# Substitutions in a minibinder against a PTS EIIA domain

The target is a PTS EIIA type-1 domain-containing protein from Bacilli.

Target sequence: MGKGAAIVPTAAGRVVAPFNGKVETIFHTKHAIGLKSEQGTELLIHVGIDTVKLDGKYFTSHVQSGDLIQAGDVLIDFDIEGIQQEGYDVTTPVIVTNTNDFLHKLMRKQMERLQ

Starting binder: MEFFGSARIELDDKKPLRVQLWSMEGKEDSNSVIFFALLRDKNDNPVGVLTLRIEKNSDGSYTVKVSGDDEDEAKKVFKKLFEKFAPEYAKLIQ

A model of the two together, with the target as the first chain:
């Protein structure tokens, strides 16, 4: 069973640590960050859709891979208005990445929803 | 959002990758689905995040958009995933 949510930021363009743990990876374009909690939960926070194409524009990281973090620490600031003016969706998937499920049903089922 | 599974694939250079896949519906005012792929190398380090957006147009055709640091590599990854797990749709990935 996998877990995830999508968040539409409306106020501050800020990713904060949801738990104590560490930064596993801050991607070089700074639009996505992988975290690992002290309890072993792995989390991917992906700011926006297709925003890797911005090549880091509008994103500022306050952390590096390997950094220890505490809940509430600011990780990434991003410019919601700038991203939206470039035509990008700021919807932010938040995904638990250390769970698995049957992949063949996911892909086919999602395509079949397109009716 | 719905969750995903994991698969191992080999790219053209015969390097194995572990790919974790996740999807979400597009916005309600569009008939679309978005796939996210987290790539991990042989040491399980995250090495890339890829996006595939597929929208079914009103005439029944598809609009397909792939994003990643290297879009050609991203297309290869998603094509291999579709070939393995939803082959009837694999030709949508150009």

Nothing here is measured in a lab: all structures and outcomes are computer predictions.

## Phe36→Tyr

Q: How does Phe36→Tyr affect this binder compared with the reference, the best design so far?

A: It probably underperforms the reference. Binder Phe36, on strand 3, rests against target His46, Ile49 and Pro93. The variant cannot be placed reliably, but burying a hydroxyl in this largely nonpolar patch may be costly.

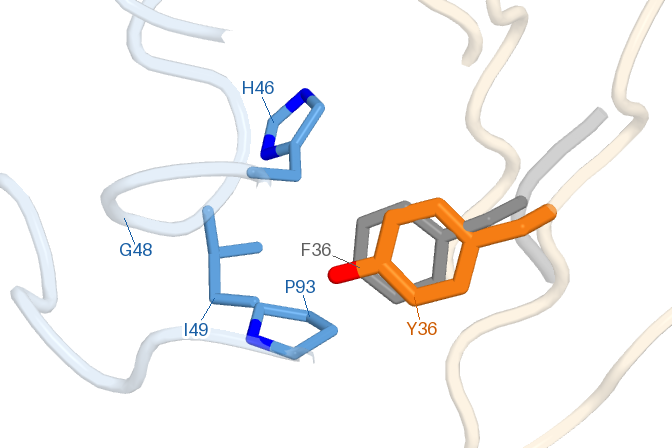
Phe36→Tyr (old side chain gray, new orange) beside target His46, Ile49 and Pro93 (blue). Throughout, dashed lines are the polar contacts of just the one model drawn; the discussion ignores those that don't recur across predictions.

## Ser23→Arg + Leu38→Gln

Q: What does Ser23→Arg + Leu38→Gln do to the interaction?

A: Nothing notable is predicted. Binder Ser23, on strand 2, hydrogen-bonds to target Gln110, while binder Leu38, on strand 3, touches target Thr97. The variant's placement is uncertain, so the contacts cannot explain this tolerance.

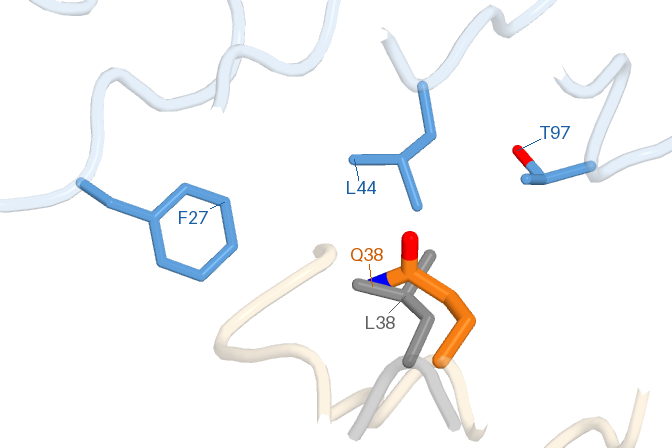
Leu38→Gln beside target Phe27, Leu44 and Thr97.

## Phe36→Val + Glu71→Asp

Q: With Phe36→Val + Glu71→Asp, is binding tightened or loosened?

A: Seemingly neither, in the prediction. Valine gives up phenylalanine's contacts for target Ile95. On binder helix 1, Asp71 forms a salt bridge with target Lys53, which glutamate only grazes. Either a small nonpolar residue suffices at position 36, or the bridge offsets a loss.

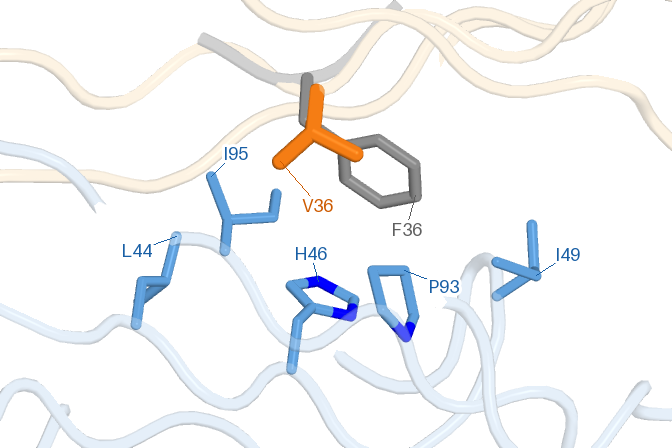
Phe36→Val beside target His46, Ile49, Pro93 and Ile95.

## Met1→Trp + Pro87→Glu

Q: Is this binder improved by Met1→Trp + Pro87→Glu?

A: It appears not; predicted binding worsens. The binder's terminal Met1 lies against target Ala6, and its Pro87, in helix 2, brushes target Arg108. Tryptophan may be too bulky, but no dependable complex emerges and either substitution could be responsible.

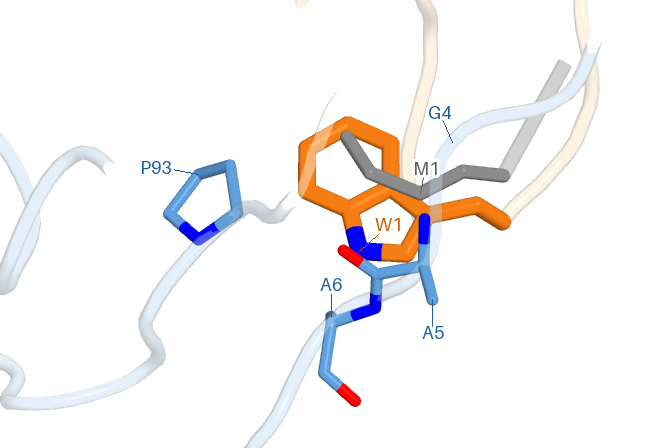
Met1→Trp beside target Ala5, Ala6 and Pro93.

## Trp22→Phe

Q: How does Trp22→Phe compare with the reference?

A: It probably matches the reference. On binder strand 2, phenylalanine keeps tryptophan's contact with target Ile95 and adds target Thr97. The smaller ring seems sufficient to cover this surface.

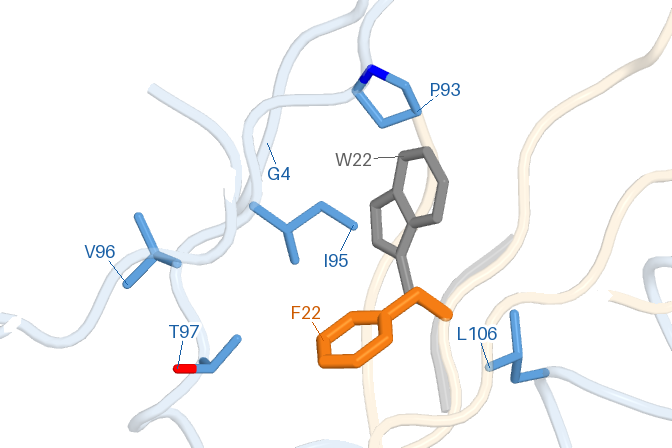
Trp22→Phe beside target Ile95 and Thr97.

## Met1→Phe + Leu38→Pro

Q: What does Met1→Phe + Leu38→Pro do to the interaction?

A: It is predicted to loosen it. The replaced residues touch target Ala6 and Thr97 respectively, and the new contacts are uncertain. Proline, lacking a backbone NH, may disrupt binder strand 3, though a second aromatic substitution at position 1 is also suspect.

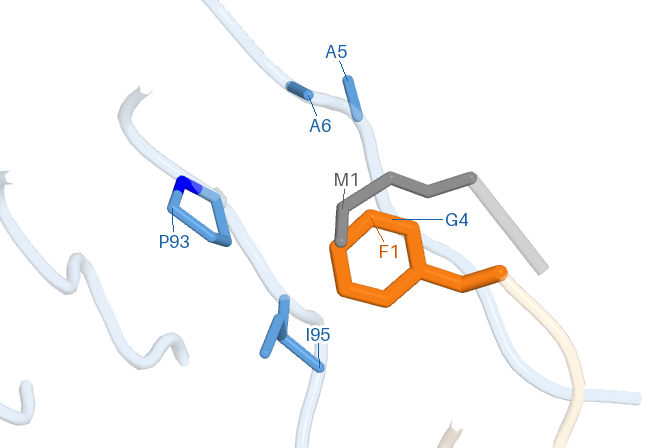
Met1→Phe, laid onto the reference's pose, beside target Ala6, Pro93 and Ile95.

## Ile34→Val

Q: With Ile34→Val, is binding tightened or loosened?

A: Neither, by the look of the prediction. Both side chains reach from binder strand 3 to target Ile49, so isoleucine's extra carbon appears dispensable.

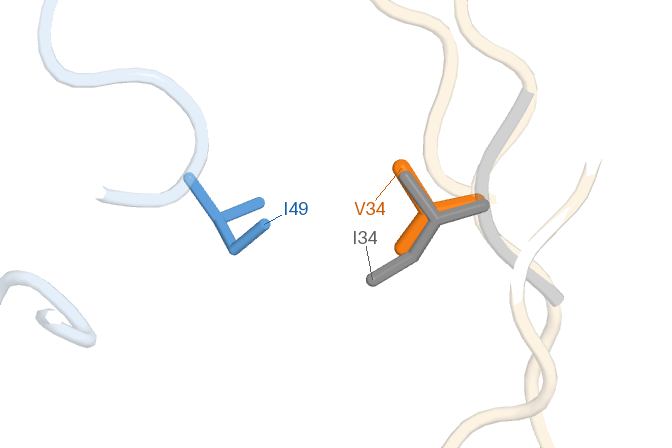
Ile34→Val beside target Ile49.

## Ser30→Gly + Asn45→Lys + Thr51→Val

Q: Is this binder improved by Ser30→Gly + Asn45→Lys + Thr51→Val?

A: It appears so, by a large predicted margin, and this variant becomes the reference. In the binder's loops, position 30 makes no lasting contact either way, while Lys45 newly grazes target Glu24 and Thr25. On strand 4, Thr51 skims target His46 and Asp50, whereas valine skims His46 and Ile49.

The binder also shifts: its Met1 meets target Ile95, its Met24 meets target Pro93, and its Leu21 leaves target Leu103 and Met107. Replacing a hydroxyl with a methyl near target Ile49 may help, but no substitution can be credited individually.

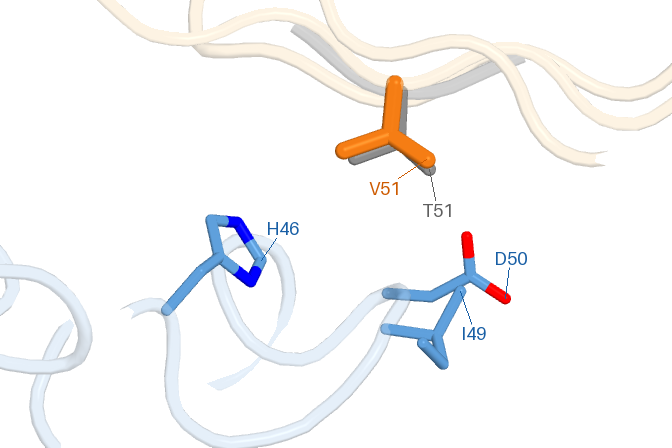
Thr51→Val beside target His46, Ile49 and Asp50.

## Leu11→Val + Ser23→Val + Met24→Leu

Q: How does Leu11→Val + Ser23→Val + Met24→Leu compare with the reference?

A: It probably underperforms. Binder loop position 11 has no lasting target contact either way. On strand 2, Val23 touches target Gln110, which serine no longer holds in the reference. Leu24 only grazes target Ile49 and Pro93, whereas methionine sits against Pro93. The binder shifts again, and losing methionine's reach is one possible cause of the decline.

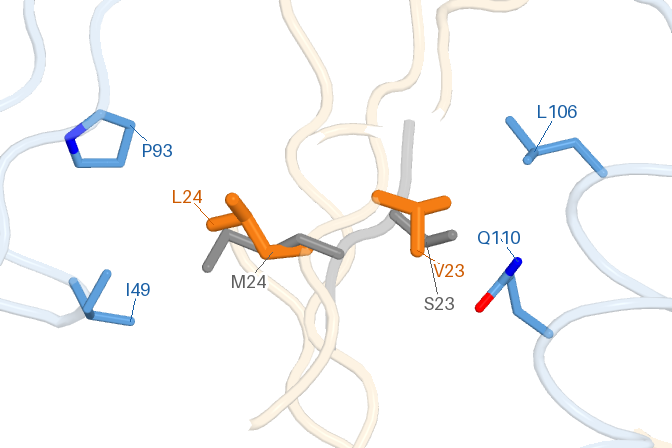
Met24→Leu + Ser23→Val, with the old binder laid onto the new pose, beside target Ile49, Pro93 and Gln110.

## Val47→Ile

Q: What does Val47→Ile do to the interaction?

A: Nothing notable; the predicted interaction holds. Both residues, on binder strand 4, merely brush target Phe27, so the added carbon probably buries little.

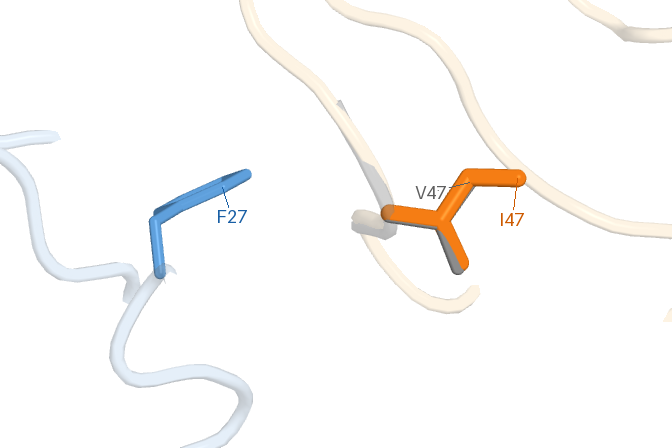
Val47→Ile beside target Phe27.

## Phe36→His + Lys45→Arg + Val66→Arg

Q: With Phe36→His + Lys45→Arg + Val66→Arg, is binding tightened or loosened?

A: Greatly loosened, according to the prediction. In the reference, binder Phe36 covers target His46 and Pro93, binder Lys45 grazes target Glu24 and Thr25, and binder Val66, on strand 5, grazes target Lys53. The variant has no reliable placement. Histidine's polarity may be unwelcome, as tyrosine's seems to be, and arginine could repel target Lys53.

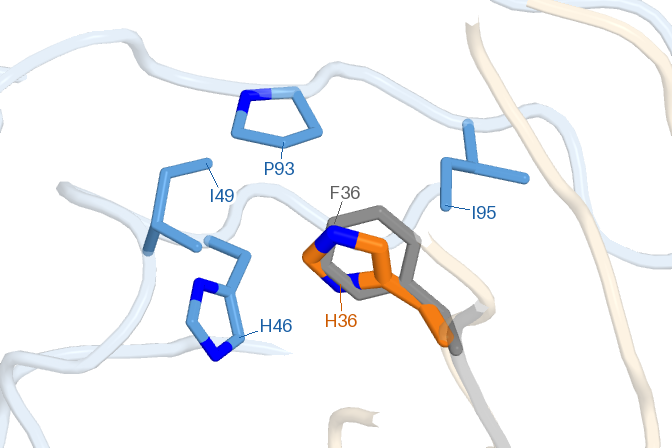
Phe36→His, laid onto the reference's pose, beside target His46, Ile49 and Pro93.

## Pro46→Met

Q: Is this binder improved by Pro46→Met?

A: It appears not; predicted binding hardly changes. This binder loop position keeps its backbone hydrogen bond to target Thr25, and methionine adds contacts with target Gly34 and Glu42. Extra contact alone does not guarantee a gain.

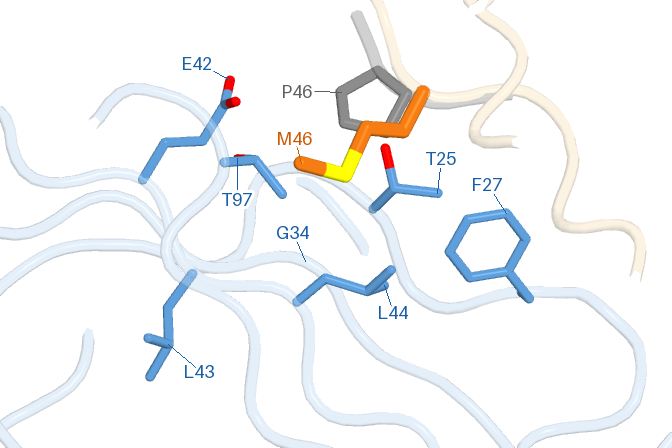
Pro46→Met beside target Thr25, Gly34 and Glu42.

## Phe3→Tyr

Q: How does Phe3→Tyr compare with the reference?

A: It probably outperforms the reference, and replaces it. On binder strand 1, phenylalanine lies against target Gly2, while tyrosine only skims Gly2 and Asn100. A hydroxyl may suit this polar edge, but the lighter contacts do not explain the gain.

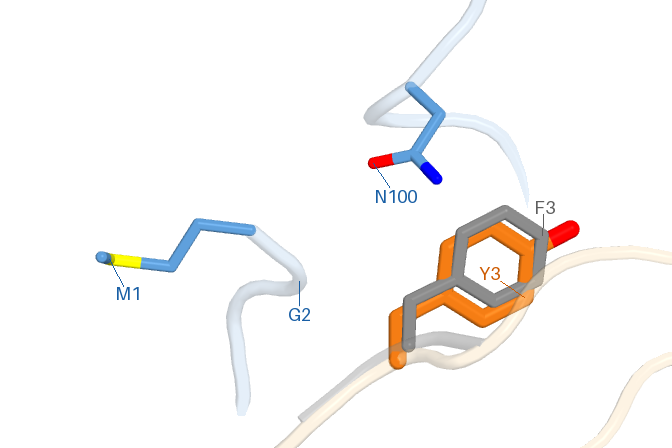
Phe3→Tyr beside target Met1, Gly2 and Asn100.

## Leu38→Gln + Val49→Phe + Arg53→Lys

Q: What does Leu38→Gln + Val49→Phe + Arg53→Lys do to the interaction?

A: It is predicted to loosen it sharply. Binder Leu38 touches target Thr97. On binder strand 4, Val49 nestles against target Phe27 and His46, while Arg53 lies on target Ile49 and forms a salt bridge with Asp50. The new arrangement is unresolved. Gln38 is tolerated in an earlier variant, so suspicion falls more on crowding by phenylalanine or on lysine's shorter reach.

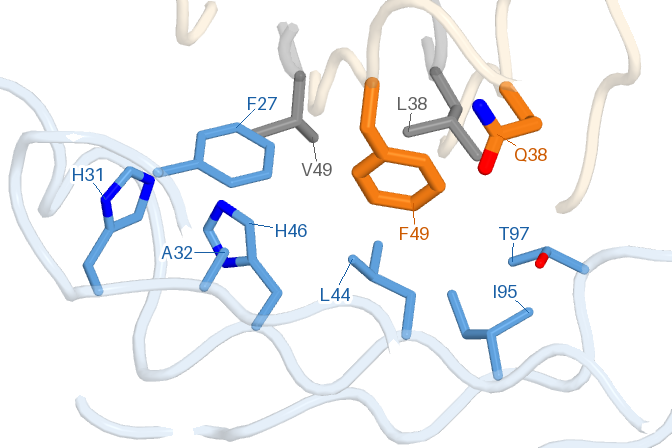
Val49→Phe + Leu38→Gln beside target Phe27, Leu44, His46 and Thr97.

## Pro46→Met + Lys65→Tyr

Q: With Pro46→Met + Lys65→Tyr, is binding tightened or loosened?

A: Tightened, by the look of the prediction, and both substitutions enter the reference. Binder Met46 retains the backbone bond to target Thr25 and now reaches target Phe27 as well as Gly34 and Glu42. Position 65, on binder strand 5, has no lasting target contact before or after. Binder Ser67 settles against target Asp50, while binder Arg40 loses a hydrogen bond to target Thr97. Since Met46 alone is neutral in an earlier background, the gain may depend on binder Tyr65 or Tyr3, perhaps indirectly.

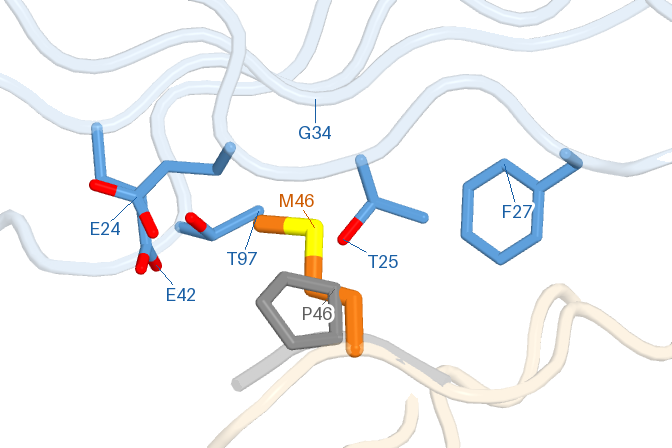
Pro46→Met beside target Thr25, Phe27, Gly34 and Glu42.

## Arg40→Lys + Val66→Glu + Glu71→Asp

Q: Is this binder improved by Arg40→Lys + Val66→Glu + Glu71→Asp?

A: It appears not; predicted binding worsens greatly. In the reference, binder Arg40, on strand 3, forms a salt bridge with target Glu42. Binder Glu71 forms another with target Lys53, which binder Val66 grazes. The variant cannot be placed with confidence. Shorter side chains may strain the bridges, although Asp71 bridges in an earlier variant. Both charges tried at position 66 accompany large losses, hinting that the binder's fold needs a nonpolar residue there.

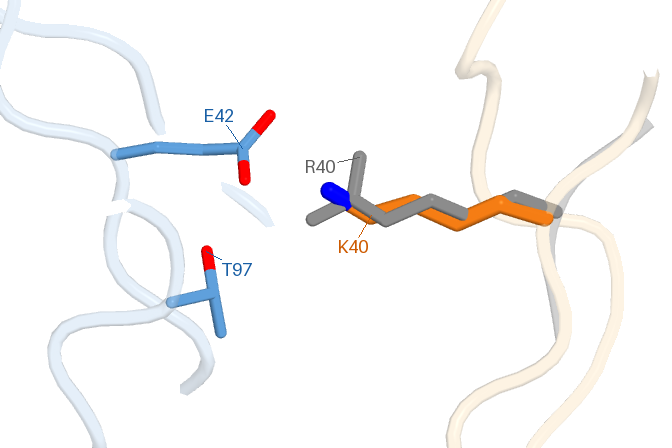
Arg40→Lys, laid onto the reference's pose, beside target Glu42 and Thr97.

## What this target wants

The best design carries Phe3→Tyr + Ser30→Gly + Asn45→Lys + Pro46→Met + Thr51→Val + Lys65→Tyr. It is predicted to bind far better than the starting binder, with a confidently modelled interface.

Final binder: MEYFGSARIELDDKKPLRVQLWSMEGKEDGNSVIFFALLRDKNDKMVGVLVLRIEKNSDGSYTVYVSGDDEDEAKKVFKKLFEKFAPEYAKLIQ

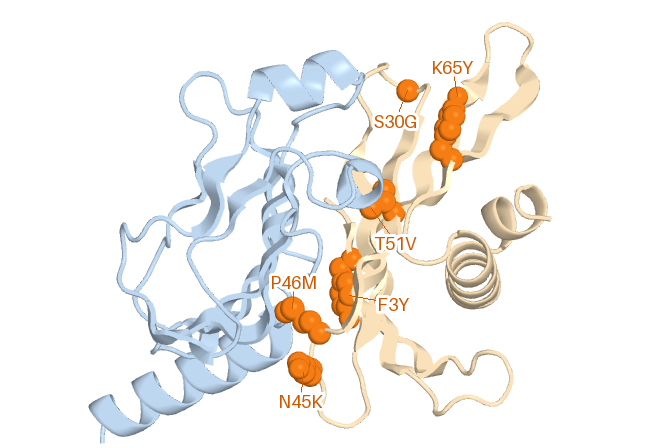
The final complex, with the target pale blue, the binder pale orange and side chains that differ from the start as orange spheres.

The predictions favor a nonpolar sheet face. Binder Phe36 and Met24 cover target Pro93, with Phe36 also on His46. Binder Met1, Trp22 and Leu38 cover target Ile95 and Thr97, binder Ile34 meets target Ile49, and binder Met46 and Val49 meet target Phe27. Somewhat smaller nonpolar residues appear acceptable at positions 22 and 34.

Around this face, the modelled interface uses complementary charges: binder Lys27, Arg40, Arg53 and Glu71 pair with target Asp89, Glu42, Asp50 and Lys53 respectively. Binder Gln20, Ser67 and Asp69 hydrogen-bond to target Thr97's backbone, Asp50 and His28. At the edge, tyrosine is favored at binder position 3.

The predictions argue against polar rings at binder position 36. More tentatively, because these substitutions come only in combinations, they disfavor aromatics at positions 1 and 49, leucine at 24, proline at 38, charge at 66, and lysine in place of the bridging arginines.